# A minibinder against a thioredoxin-like fold

The surface we are looking at is a patchwork of loops, helix segments and a short stretch of strand. It offers hydrophobic side chains, exposed backbone and a couple of arginines. It belongs to our target, a thioredoxin-like fold domain-containing protein from Pseudomonadota.

Here is the target: MNRRTFVVAGLLVGSMRLPAQAASALEVIYIGGSDCQPCKAWKNKYKAQWLASAEYRQVTWIEVEPPKLKEAYQERFWPGDLKPILDQLPRKSGTPRFLVVLDGKVVANELGVSHWTRIVEVLRKQLA

And here is the starting binder, 63 residues long: EEDRYVYRDYEPFARQFLRRRRQQGQRFANEDEMVAALADYYVDQAGFSPREARGMARWVVRQ

Structure prediction before any mutation:
Amino acid sequence: MNRRTFVVAGLLVGSMRLPAQAASALEVIYIGGSDCQPCKAWKNKYKAQWLASAEYRQVTWIEVEPPKLKEAYQERFWPGDLKPILDQLPRKSGTPRFLVVLDGKVVANELGVSHWTRIVEVLRKQLA
Amino acid sequence: EEDRYVYRDYEPFARQFLRRRRQQGQRFANEDEMVAALADYYVDQAGFSPREARGMARWVVRQ
Repeated sequence: MNRRTFVVAGLLVGSMRLPAQAASALEVIYIGGSDCQPCKAWKNKYKAQWLASAEYRQVTWIEVEPPKLKEAYQERFWPGDLKPILDQLPRKSGTPRFLVVLDGKVVANELGVSHWTRIVEVLRKQLA
Repeated sequence: EEDRYVYRDYEPFARQFLRRRRQQGQRFANEDEMVAALADYYVDQAGFSPREARGMARWVVRQ
């Protein structure tokens, strides 16, 4: 971290040859809360399958699950590097919500337990 | 149509909540009380805003 840094800034370089943020590029973000009944239903129905899946092994999985459900969309409970993702959401309510993020941009945003299957479909297309 | 898309996904949870209330012997005096209780459920258990929750609750009750 010295004169070669410009790294990031030099990072026009980065932007020319690296996908933004995400060399591995593809993140899946779960937004929920421990006191959320539909979130519990998703965990009971899909989470084990998901964690065992090939798609899970190929993405970065991130859970945003603060102590209180009302806090799920408050930036103080989001990892600092994910605040730009939170800022992209047109609605900051409702759980469980699932996002697929490619190179820092939200490319899928699904709300609700049964809509999880659309996330899997998006991932299969991205990984194909 | 996007609102109805969400409303339909959450409807089973709403109906389960109402069934539990009936099984516990609880009755609502009128539709407005049922809507209010269901809206509170959507806020407290599914993270919706009070406004969204009321719209969702009305949709379920008036079907």

Every effect I describe comes from predicted structures evaluated at the interface, so structures and outcomes alike are computed rather than measured. Each step mutates the current lead, the best design so far, which at first is the starting binder.

## Around the target's Q37 and P38

We begin with F13Y and M34Q. The binder's F13, in helix 1, rests against target P38, A41 and V113, while its M34, in helix 2, makes no lasting target contact. The bottom line on this pair is poorer predicted binding. Tyrosine keeps the same neighbours and glutamine stays off the target, so the contacts don't explain the loss.

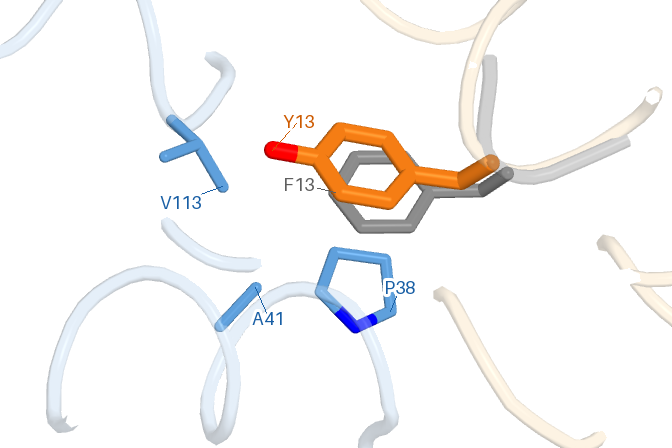
F13Y beside target P38, A41 and V113, with the old side chain gray, the new one orange and target residues blue. These views use one predicted model apiece and draw its polar contacts as dashes; the description keeps to bonds found in a majority of the models.

Next come Q45R and E52F. The binder's Q45, in helix 2, bonds backbone to backbone with target Q37, and its E52, in helix 3, hydrogen-bonds to target S93. With this variant, predicted affinity roughly matches the current lead. Arginine adds a bond to the backbone of target D35, but phenylalanine only grazes target R91, and binder D9 loses some contacts. Gains and losses may cancel, and neither mutation is kept.

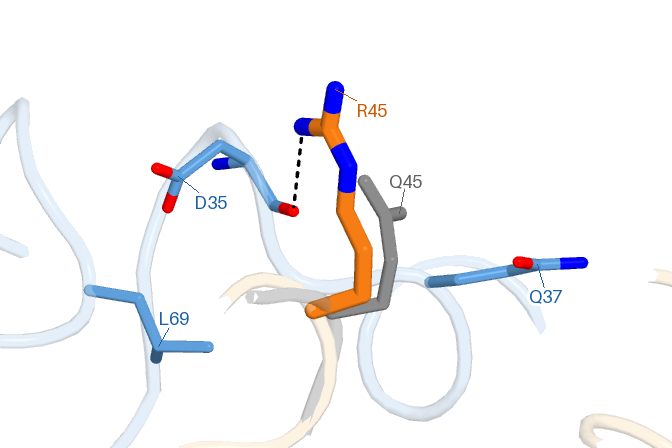
Q45R with target D35, Q37 and L69.

Now take Y10R. This helix 1 tyrosine lies against target P38, T95, L111 and G112 and hydrogen-bonds to the T95 backbone. Compared with the current lead, the mutant shows a large loss of predicted affinity. No reliable binding pose emerges, probably because a flexible, charged side chain replaces the ring poorly.

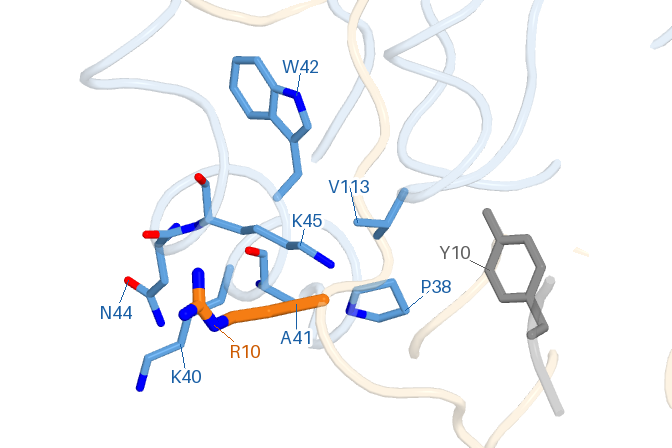
Y10R laid onto the earlier design's pose, near target P38, A41, W42 and V113.

A46L changes a helix 2 alanine that touches target P38 and bonds through its backbone to target T95. The mutation is predicted to be very detrimental to binding. The binder cannot be placed with confidence, which suggests that leucine is too big for such a close approach.

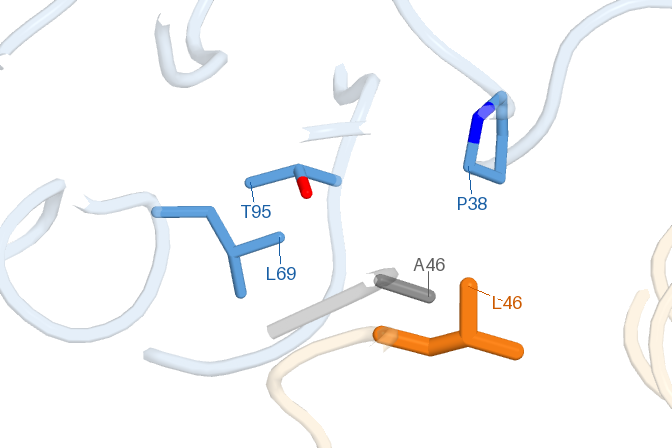
A46L with target P38, L69 and T95.

The next step pairs Y10R with Q45E, changing both the ring beside target P38 and the glutamine beside target Q37. The bottom line is much poorer predicted binding. The binder adopts a different pose, with its R10 off the target and its E45 bonding to target V113 and S114. Losing the tyrosine could be explanation enough, given Y10R alone.

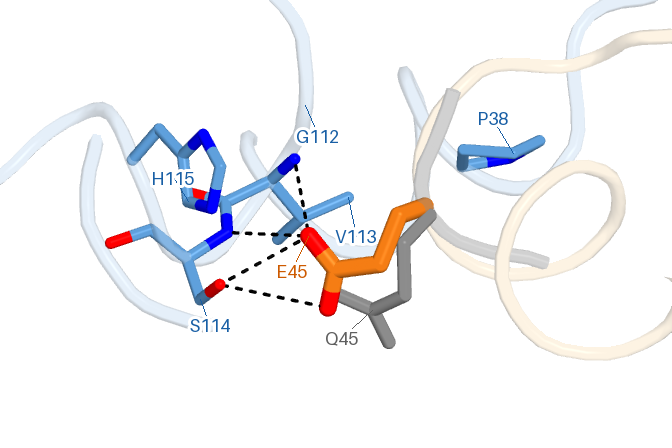
Q45E near target V113, S114 and H115, with the old binder laid onto the new pose.

## The rim near the target's D35 and Q37

D44K reverses a charge in helix 2, where the aspartate just brushes target D35 and L69. The variant's computed affinity is about level with the current lead. Lysine is equally peripheral, which may be why the charge matters little. Elsewhere, binder S49 gains a bond to target S93, and binder Y41 loses its packing against target Q37. We keep the starting design.

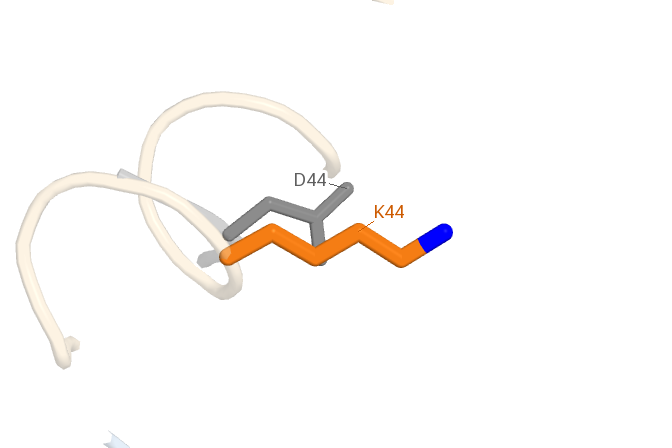
D44K, with no target residue close enough to draw.

Now consider F17H and R20I in helix 1. The phenylalanine has no consistent target contact, and the arginine only skims target Q37. Compared with the current lead, this binder shows a gain in predicted affinity, and both mutations carry forward. Neither new residue holds on to the target, so the contacts offer no explanation, and we cannot credit either alone.

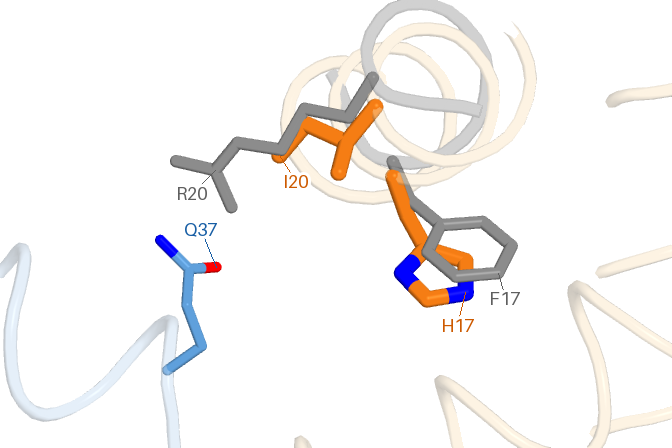
F17H and R20I with target Q37.

## The patch around the target's T95 and L111

D9E and F48K come together. The binder's D9 hydrogen-bonds to target V113 and S114 and lies against G112 and H115. Its loop residue F48 covers target G94 and L111. The pair is predicted to be strongly detrimental to binding. The pose shifts, leaving glutamate only brushing target V113 and S114, and lysine grazing target R91. A longer acid may spoil the bonding geometry, or the lost ring may be responsible, or both.

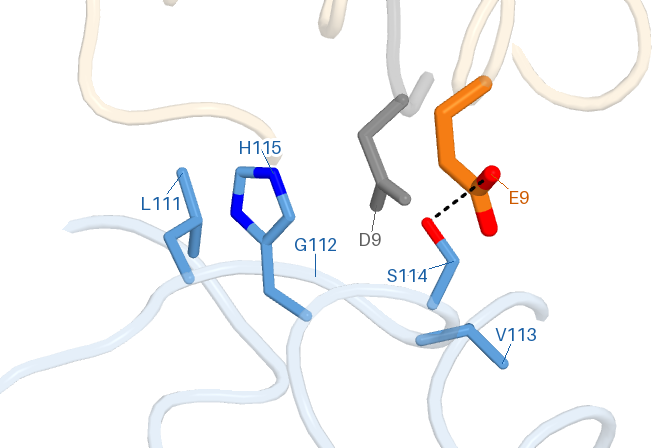
D9E beside target L111 through H115.

Y10I puts a branched hydrocarbon in place of the tyrosine that touches target P38 and L111 and bonds to T95. The upshot is far poorer predicted binding. No dependable pose is found. Hydrophobicity alone seems insufficient, as isoleucine has neither the ring's reach nor its hydroxyl.

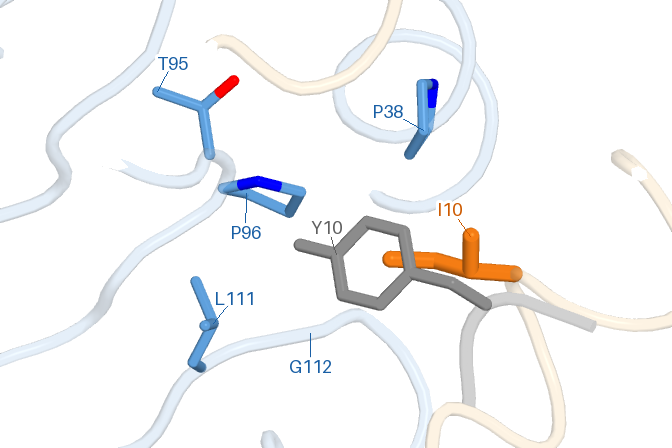
Y10I among target P38, T95, P96, L111 and G112.

A46F puts a ring where the binder's alanine meets target P38 and T95. For this variant, predicted affinity falls far below the current lead. As with leucine, there is no convincing pose, consistent with a site that has room for little more than a methyl group.

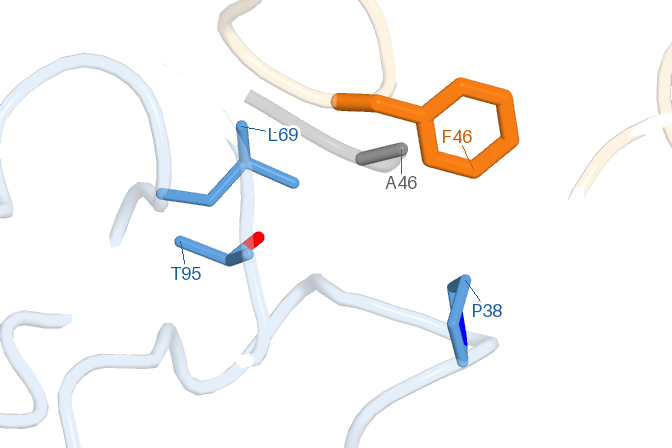
A46F with target P38, L69 and T95.

Then comes F48E, replacing the ring over target G94 and L111. Compared with the current lead, the mutant shows a large loss of computed affinity. Its placement becomes uncertain, plausibly because glutamate gives up hydrophobic packing and is costly to bury.

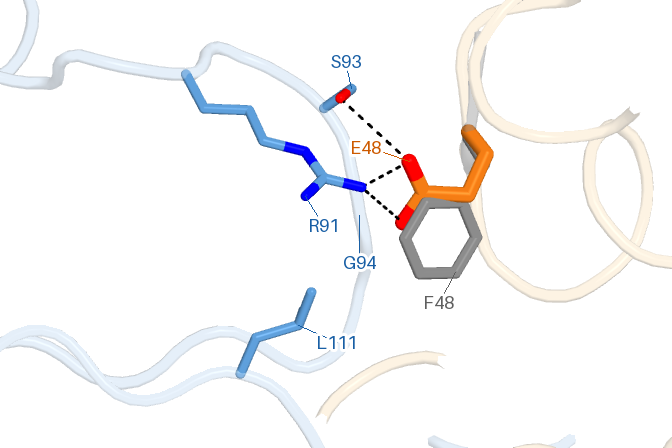
F48E near target R91, S93, G94 and L111.

## The outskirts and the target's R91

We return to M34Q, now alone, at a binder position with no regular target contact. It is predicted to benefit binding and joins the current lead. Glutamine also stays off the target, so any effect is presumably indirect. This points to F13Y as the problem in our first step, although the binder has changed since.

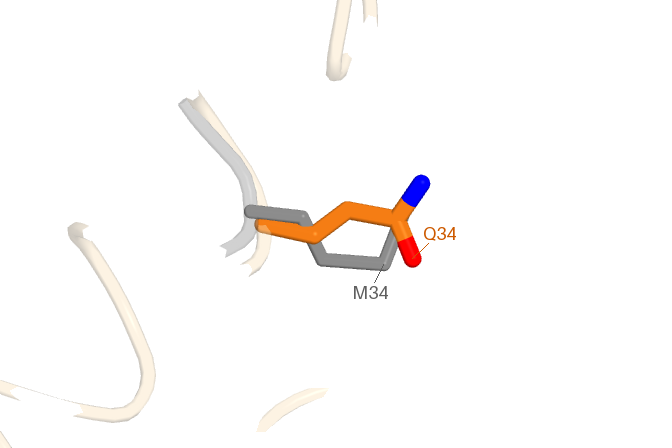
M34Q, with no target residue within drawing range.

R4E reverses a charge early in helix 1, where the arginine has no stable target partner. The bottom line is improved predicted binding, so it carries forward. Glutamate finds no partner either. It might suit the target's positive R91 and R118 at long range, but the contacts don't establish that.

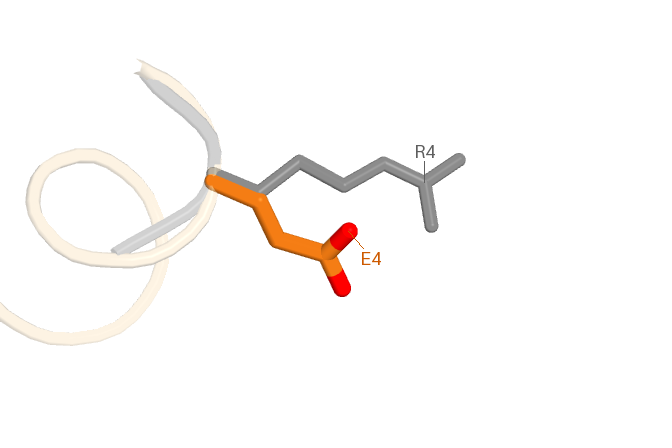
R4E, with no target residue near enough to show.

E52R replaces a binder glutamate that now forms a salt bridge with target R91 and a hydrogen bond with S93. The variant's predicted affinity about matches the current lead, which stays. Arginine leans against target R91 despite the like charges there and at target R97, so the salt bridge appears dispensable.

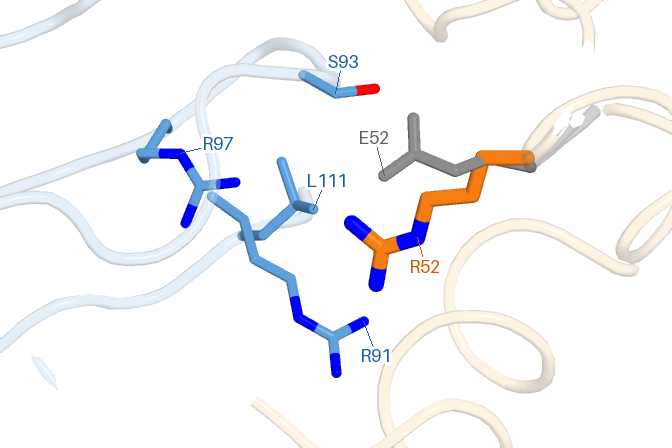
E52R with target R91, S93, R97 and L111.

R21K changes a helix 1 arginine that makes no sustained target contact. It is expected to be about neutral for binding and is not kept. Lysine preserves the charge and also stays clear of the target, which probably explains the result.

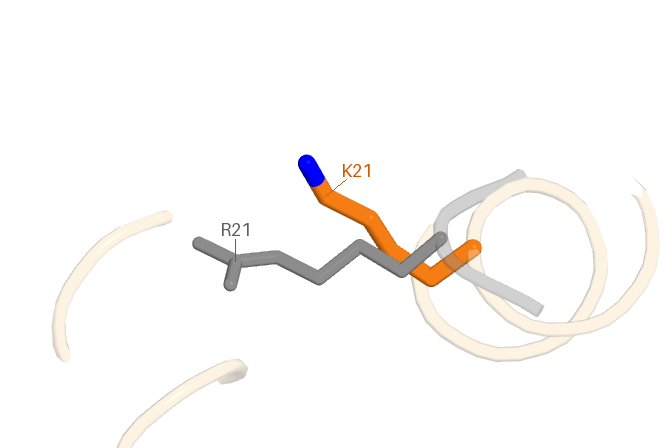
R21K, with no target residue close enough to appear.

## The rings beside the target's P38

Y10W enlarges the binder ring that touches target P38, L111 and G112 and bonds to the T95 backbone. The upshot is much poorer predicted binding, and no trustworthy pose results. Taken with arginine and isoleucine, this suggests that the site needs tyrosine's shape, its hydroxyl, or both.

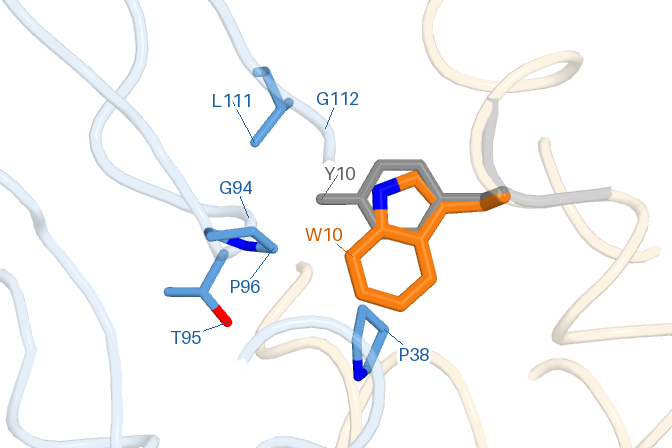
Y10W laid onto the earlier design's pose, among target P38, T95, L111 and G112.

Now take F13L with Q45H. The binder's F13 spans target Q37, P38, A41 and V113, while its Q45 touches target Q37 and shares a backbone bond with it. This variant's predicted affinity drops far below the current lead. Leucine retains only target P38, whereas histidine keeps the glutamine's contacts and adds a bond to the backbone of target D35. Lost ring packing is the likelier cause, though neither mutation is tested alone.

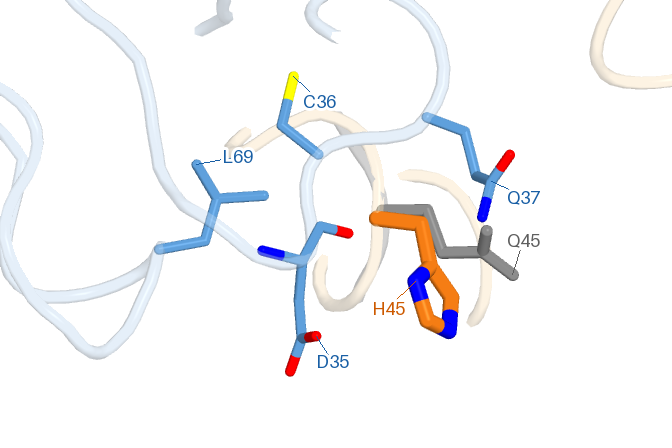
Q45H with target D35, C36, Q37 and L69.

## The whole interface

The best design carries R4E, F17H, R20I and M34Q. It is predicted to bind far better than the start, with a confidently modelled interface.

Here is its sequence: EEDEYVYRDYEPFARQHLRIRRQQGQRFANEDEQVAALADYYVDQAGFSPREARGMARWVVRQ

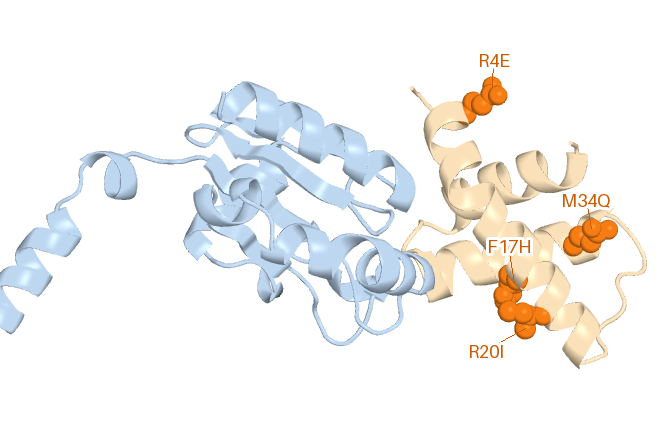
The final complex, with the target pale blue, the binder pale orange and side chains that differ from the start as orange spheres.

So what does this target want? The predictions favor a binder with tyrosine at 10, reaching the backbone of target T95, a small alanine at 46 against target P38, and phenylalanine at 48 over target G94 and L111. With less certainty, since the evidence comes from paired mutations, they favor phenylalanine at 13 across target P38, A41 and V113, and a short aspartate at 9 bonding to target V113 and S114.

Binder positions 44 and 52 tolerate charge reversal, and the predicted gains all come from residues with little or no target contact. The predictions therefore favor exploring those outer positions while avoiding bulk at 46, charge at 48, and arginine, isoleucine or tryptophan at 10.